# Edits to a minibinder against UPF0102 protein H9862_00275

The target was UPF0102 protein H9862_00275 from Akkermansia.

Target sequence: MHRWRCPWSSEETPDRRRLGRYGELVAASWLRARGMKVLRRNFRWGRSGELDLVCRDGDTLVFVEVKSLSTERFGAPSQHVDVRKRRMLRCGAVKWMSLLGWRVSFRFDVVEVTLAGGKRPQVTYCPHAFSLREGDVSRSSEPR

Starting binder sequence: MFPFFKSSEELLIFLFKILISLSEEGQEEFLKKLKEYAKNNPELMEIYENIKVIYEERKDFKR

Folding the sequences together gives this model.
């Protein structure tokens, strides 16, 4: 079993699609190691944009937004998801819940992945990054 | 004839509602036939895969 390493040199800047693709793979692997079940990647509801990851954490459905960066980050990870993206995620969550029977708990998480060339990926996990109500919850980790 | 669906979402929901209306035996047969029909249609295969994931999670949440 081999450790993940960015497939580009420290002097390269990968294109956005490559960065996003690798970021999602790293995030999925990281979440599985934490005991989550990754149900779908890059899921689409009709004309809506893609949901990056749809996961299950015990009895909770978890919608994960993956933010991929090509440079190291020394500050706190960004939990902000723009209003249009939050609306799309909300619509997708409601549709999943309607098909599952409405008794399922759910939440929205953000995973930030830094893929600096020549280095191992760095993961920062922001559980409960925002809610359906009010649309923006900027709190750091809170207990259940 | 059959109404045109505006999106894969509408088709997914339509097929899923049919699926859950069937008996357990009918559900398994429906999924088997849908998979076979989708083998040469990548868009329908994606719909099948989504239906299967949601269906299996729905069963597990009901326990």
């Amino acid at each position: 079993m081999h450790r993940w390493r960015c497939p580009w040199s420290s002097e390269e800047t990968p294109d956005r699609r490559r960065l996003g693709r690798y970021g999602e793979l790293v995030a999925a692997s990281w979440l599985r190691a934490r005991g989550m079940k990754v149900l779908r990647r890059n899921f689409r509801w009709g004309r809506s944009g893609e949901l990056d990851l749809v996961c299950r954490d015990g009895d909770t459905l978890v919608f994960v937004e993956v933010k991929s960066l090509s440079t190291e980050r020394f500050g706190a990870p960004s939990q902000h998801v723009d209003v249009r993206k939050r609306r799309m995620l909300r619509c997708g969550a409601v549709k999943w819940m309607s098909l599952l029977g409405w008794r399922v708990s759910f939440r929205f998480d953000v995973v930030e992945v830094t893929l600096a060339g020549g280095k191992r990926p760095q993961v920062t996990y922001c559980p409960h990054a925002f809610s359906l109500r009010e649309g923006d919850v900027s709190r750091s980790s809170e207990p259940r | 004839m059959f109404p045109f669906f505006k999106s894969s979402e509408e088709l997914l929901i339509f097929l899923f509602k049919i699926l859950i209306s069937l008996s357990e035996e009918g559900q398994e047969e429906f999924l088997k036939k849908l998979k076979e029909y989708a083998k040469n249609n990548p868009e329908l295969m994606e719909i099948y895969e989504n239906i299967k994931v949601i269906y299996e999670e729905r069963k597990d949440f009901k326990r």

All structures and binding outcomes described here were predicted computationally, not measured.

## Round 1: L12A and E57R

Together, L12A and E57R were predicted to diminish binding sharply. In the starting design, the first template, binder Leu12 lay against target Trp45, and binder Glu57 formed salt bridges with target Lys37 and Arg56. The variant could not be placed reliably. Alanine offers less hydrophobic surface, and arginine would bring positive charge to a positive patch, so either could have been responsible.

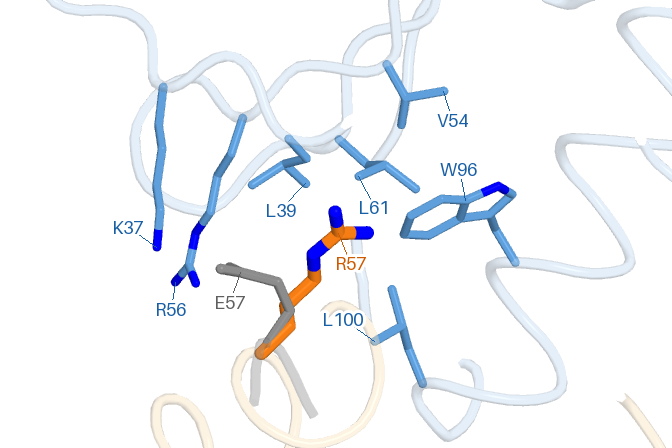
E57R near target Lys37, Leu39 and Arg56, with the variant overlaid on the earlier pose (old side chain gray, new orange, target residues blue). The close-ups each come from a single predicted structure, whose polar contacts are dashed; the description keeps to bonds found in a majority of the models.

## Round 2: E49A, I54M and E57K

With E49A, I54M and E57K, the binder was predicted to bind much more weakly. Its Glu49 had paired with target Arg40, and its Ile54 had rested on target Trp96 and Leu99. No dependable pose emerged. Lysine at binder position 57 may have been repelled like arginine, though the lost acid and the more flexible methionine were also plausible causes.

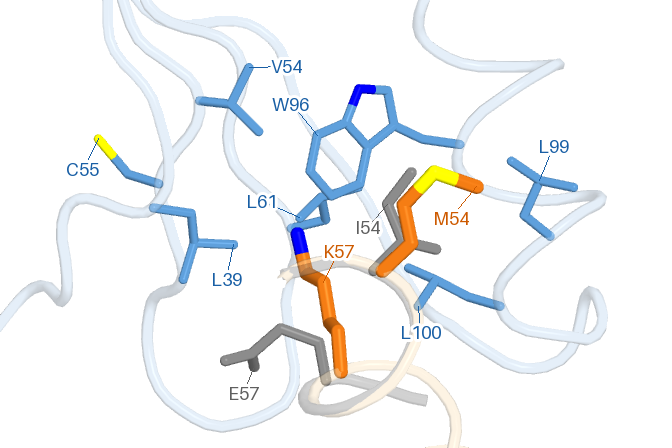
E57K and I54M near target Leu39, Trp96 and Leu99, with the variant overlaid on the earlier pose.

## Round 3: L12Y and F16H

The pair L12Y and F16H was predicted to diminish binding. Binder Leu12 and Phe16, a turn apart on the first helix, had covered target Trp45 and Leu99, respectively. The variant's placement was uncertain, but tyrosine may have been too bulky for the first site, or histidine too polar for the second.

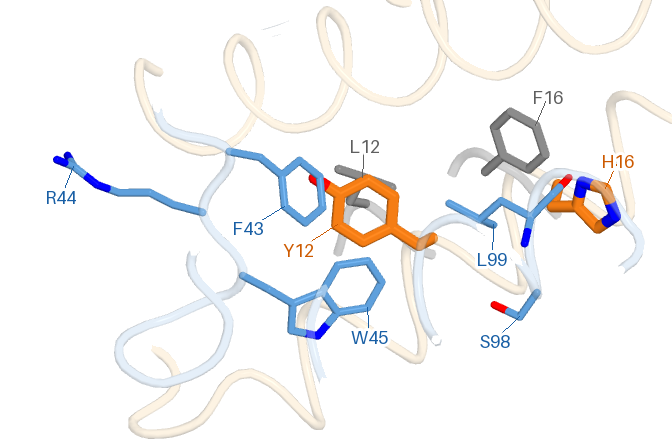
L12Y and F16H beside target Trp45 and Leu99.

## Round 4: E9N and F16Y

Much weaker binding was predicted for E9N with F16Y. Binder Glu9 had leaned on target Trp45 and formed a salt bridge with target Lys95, which the shorter, neutral asparagine could not reproduce. Without a trustworthy pose, that likely cost could not be separated from the effect of adding a hydroxyl to binder Phe16.

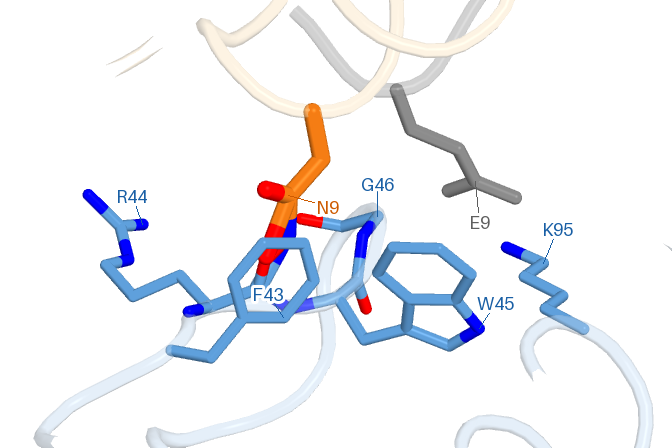
E9N near target Trp45 and Lys95.

## Round 5: E46N and K62L

E46N and K62L were predicted to boost binding, and the variant became the template. On the binder's third helix, Glu46 had only grazed target Arg40, whereas Asn46 hydrogen-bonded to it. Binder Val53 also gained contact with target Leu39, and binder Ile54 with target Phe43. Neither lysine nor leucine at binder position 62 touched the target consistently. The hydrogen bond offered a plausible explanation, although neither edit was tested alone.

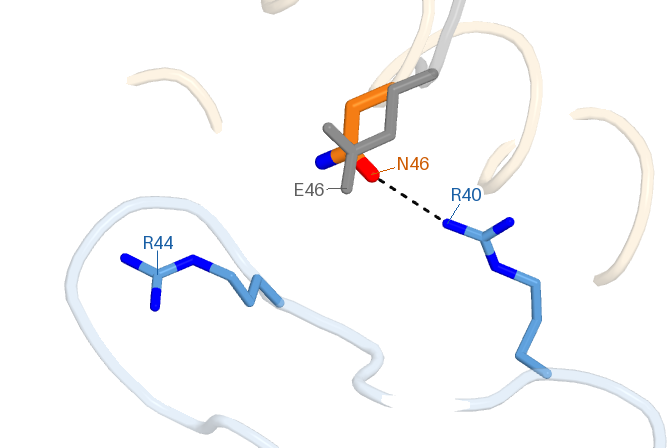
E46N near target Arg40 and Arg44.

## Round 6: F16Y and V53P

Combining F16Y with V53P was predicted to diminish binding greatly. Binder Phe16 had touched target Leu99, while binder Val53 had nestled among target Leu39, Arg40 and Trp96. The variant had no convincing pose. Proline lacks the backbone hydrogen that a helix needs, so distortion of the third helix was a reasonable suspicion.

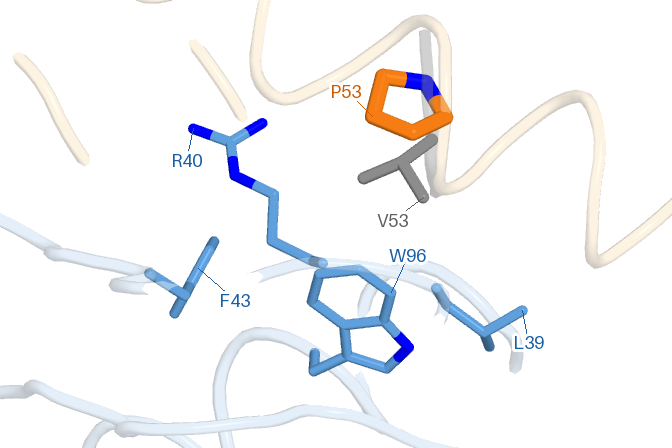
V53P among target Leu39, Arg40, Phe43 and Trp96.

## Round 7: I13T and F16Y

The binder carrying I13T and F16Y was predicted to bind more weakly. Its Tyr16 met target Leu99 as phenylalanine had, and neither residue at its position 13 made lasting contact with the target. Binder Ile54 did lose touch with target Phe43, but the contacts at the edited sites did not explain the decline.

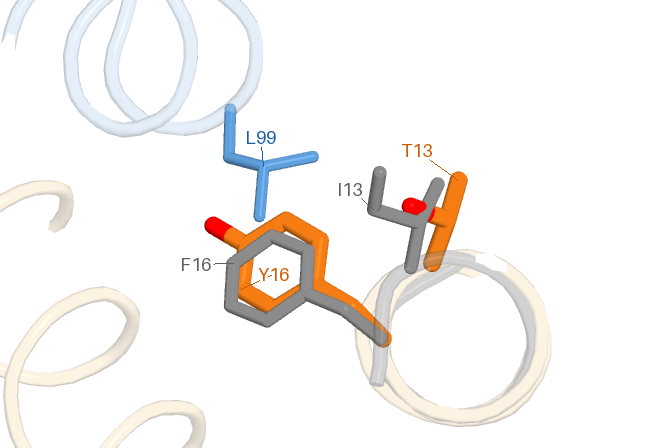
F16Y and I13T with target Leu99.

## Round 8: L12I and F61L

Tighter binding was predicted for L12I with F61L, and both were carried into the template. Binder Ile12 still lay against target Trp45, and binder Leu61 kept the phenylalanine's contacts with target Arg56, Asp59 and Val104. With the same partners on both sides, the reason for the gain was unclear, although these aliphatic side chains evidently fitted both sites.

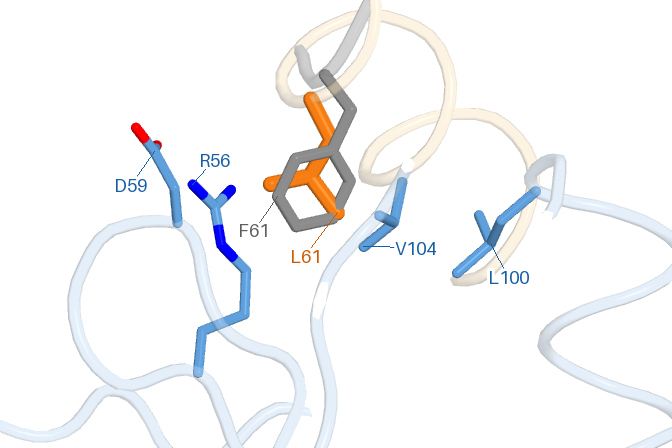
F61L near target Arg56, Asp59, Leu100 and Val104.

## Round 9: F16H and N50W

F16H and N50W were predicted to diminish binding severely. Binder Asn50 had hydrogen-bonded to target Arg40 while resting on target Phe43. No reliable pose was found for the variant. Tryptophan would remove that hydrogen-bond acceptor and might crowd the site, while histidine again put a more polar ring opposite target Leu99.

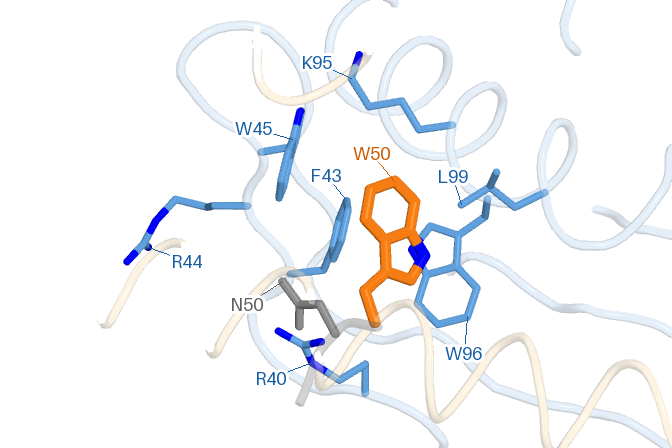
N50W amid target Arg40, Phe43, Trp45 and Trp96.

## Round 10: E9K, I54V and L62E

A variant with E9K, I54V and L62E was predicted to bind far more weakly. In the template, binder Glu9 paired with target Lys95, binder Ile54 contacted target Phe43, Trp45, Trp96 and Leu99, and binder Leu62 brushed target Leu100 and Val104. The new complex was too uncertain to read. Charge reversal beside the lysine, or a valine too small for the hydrophobic cluster, could have accounted for the loss.

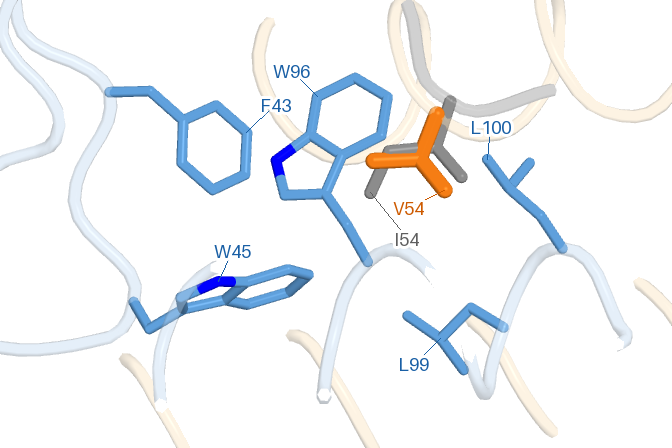
I54V among target Phe43, Trp45, Trp96 and Leu99.

## Round 11: I54L, R58H and L61M

The edits I54L, R58H and L61M were predicted to diminish binding markedly. Binder Arg58 had lain along target Leu100 and hydrogen-bonded to the backbone of target Leu99, a reach that histidine probably lacked. The other edits kept hydrophobic character but changed the shapes offered to the target's aromatic cluster and its Val104. No pose was secure enough to distinguish these effects.

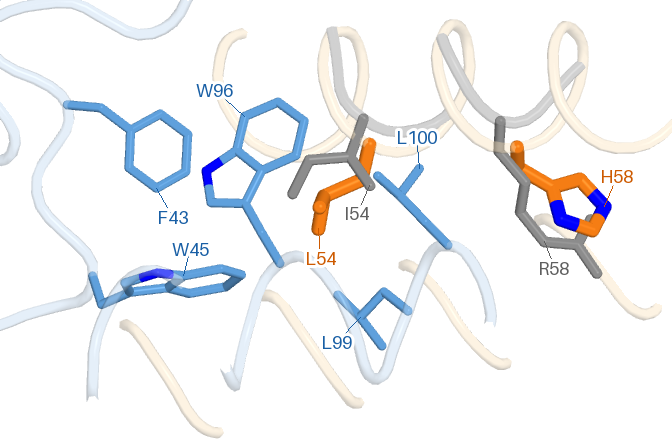
I54L and R58H near target Trp96, Leu99 and Leu100, with the variant overlaid on the earlier pose.

## Round 12: E9K, F16I and R58T

With E9K, F16I and R58T, much weaker binding was again predicted. The binder shifted, and its Lys9, no longer engaging target Trp45 or Lys95, merely skimmed target Ser140. Binder Ile16 met target Ser98 and Leu99, while binder Thr58 touched target Trp96 and Leu100 without arginine's backbone hydrogen bond. Binder Asn46 and Asn50 both let go of target Arg40. The new contacts apparently failed to compensate for the lost polar ones.

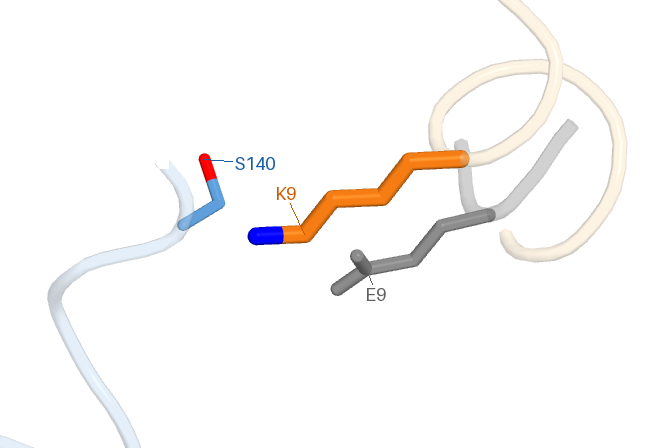
E9K and target Ser140, with the old binder overlaid on the new pose.

## Round 13: I12F, I54L and L62Q

Introducing I12F, I54L and L62Q was predicted to diminish binding substantially. Binder Ile12 had lain on target Trp45, and binder Leu62 at the fringe of the interface. The variant could not be positioned with confidence. Every replacement of binder Ile54 had now accompanied a large loss, suggesting that its shape suited the aromatic cluster, though other edits were always present.

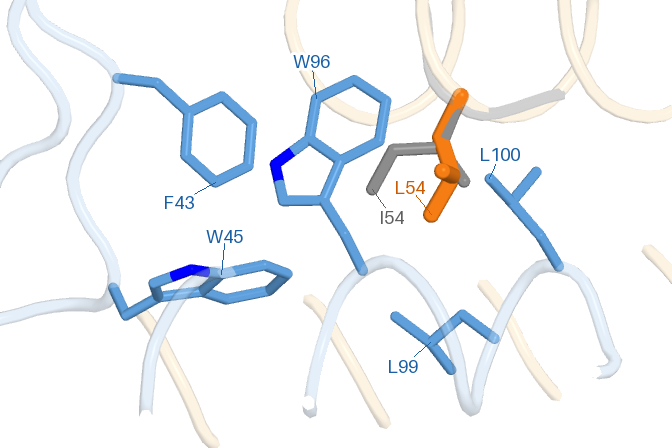
I54L among target Phe43, Trp45, Trp96 and Leu99.

## Round 14: I12L, F16Y and E57F

The binder with I12L, F16Y and E57F was predicted to bind more tightly and became the template. Its restored Leu12 and new Tyr16 kept their contacts with target Trp45 and Leu99, respectively. Binder Phe57 gave up glutamate's salt bridges but retained contact with target Leu39 and Arg56 and reached target Leu61, Leu100 and Val104. Binder Val53 gained target Phe43, while binder Ile54 and Arg58 lost their contacts with target Leu99.

Covering more hydrophobic surface with the new ring probably outweighed these losses, although E57F was not isolated. The result also suggested that the earlier declines with F16Y owed much to its companion edits.

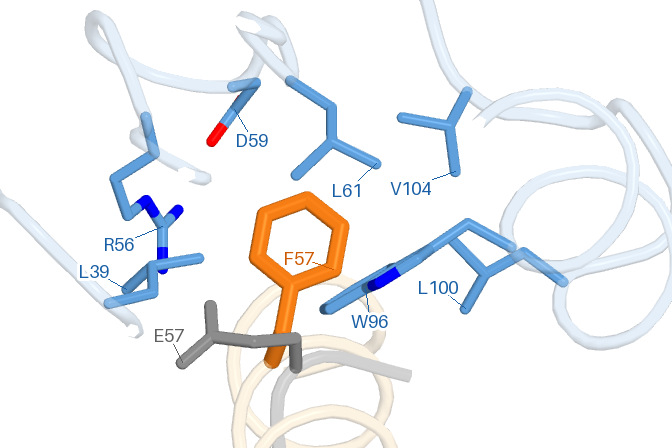
E57F among target Leu39, Arg56, Leu61, Leu100 and Val104.

## Round 15: L19V, V53P and L61V

Weaker binding was predicted for L19V, V53P and L61V. Binder position 19 stayed clear of the target. Binder Pro53 kept target Trp96 but lost Leu39 and Phe43, and binder Val61 kept target Asp59 but no longer reached Val104. The hydrogen bond from binder Asn46 to target Arg40 also disappeared. Thinner packing along the third helix probably outweighed gains elsewhere, including a hydrogen bond from binder Tyr16 to the backbone of target Leu99.

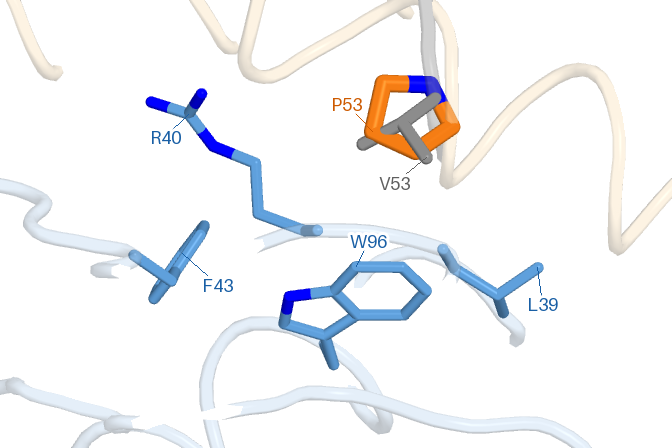
V53P near target Leu39, Phe43 and Trp96.

## Round 16: E9I and E49Y

E9I and E49Y were predicted to diminish binding. Binder Ile9 preserved the packing against target Trp45 and Lys95 but could not form the salt bridge. Binder Tyr49, like the glutamate before it, made only glancing contact with target Arg40. The missing charge pair was the likelier cause, consistent with the decline in every variant that replaced binder Glu9.

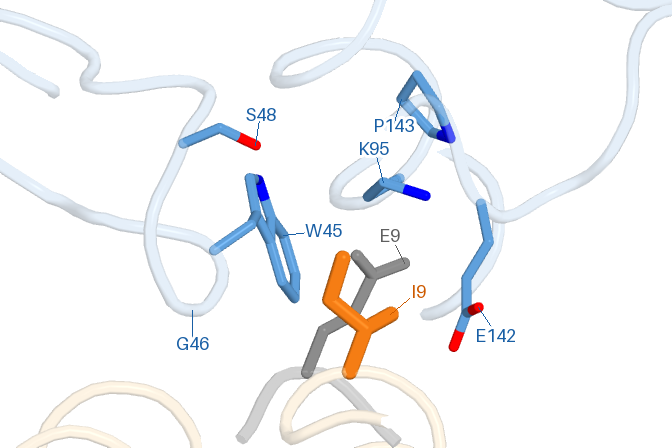
E9I near target Trp45 and Lys95.

## The final design

The template from round 14 was the best overall. It differed from the start by F16Y, E46N, E57F, F61L and K62L, had a confidently modelled interface, and was predicted to bind much more tightly.

Final binder sequence: MFPFFKSSEELLIFLYKILISLSEEGQEEFLKKLKEYAKNNPELMNIYENIKVIYEFRKDLLR

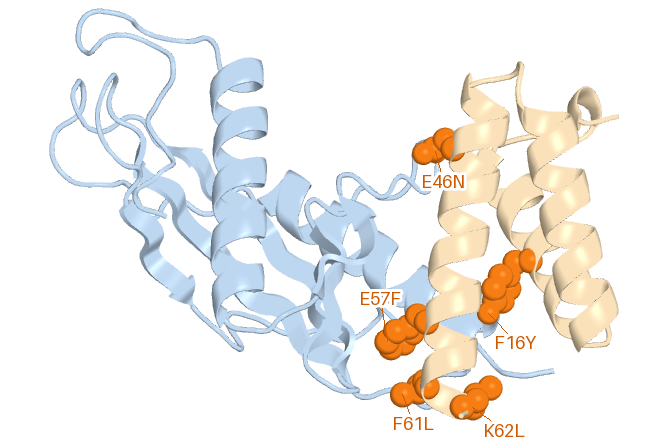
The final complex, with the target pale blue, the binder pale orange and side chains that differ from the start as orange spheres.

## What the predictions favored

The predictions favored a hydrophobic face on the binder's third helix: Val53 and Ile54 against the target's Phe43 and Trp96, Phe57 across its Leu39, Leu61 and Leu100, and binder Leu61 against its Val104. On the first helix, they favored leucine or isoleucine at position 12 for target Trp45, and phenylalanine or tyrosine at position 16 for target Leu99.

Around these contacts, the best design paired acidic Glu9 and Asp60 with target Lys95 and Arg56, respectively, hydrogen-bonded Asn46 and Asn50 to target Arg40, and laid the long Arg58 along target Leu100.

In the binder, the predictions argued against positive charge at positions 9 and 57, alanine or aromatic rings at 12, histidine at 16, tryptophan at 50, proline at 53, and replacing Glu9, Ile54 or Arg58. Because edits always came in groups, each of these preferences remained an inference.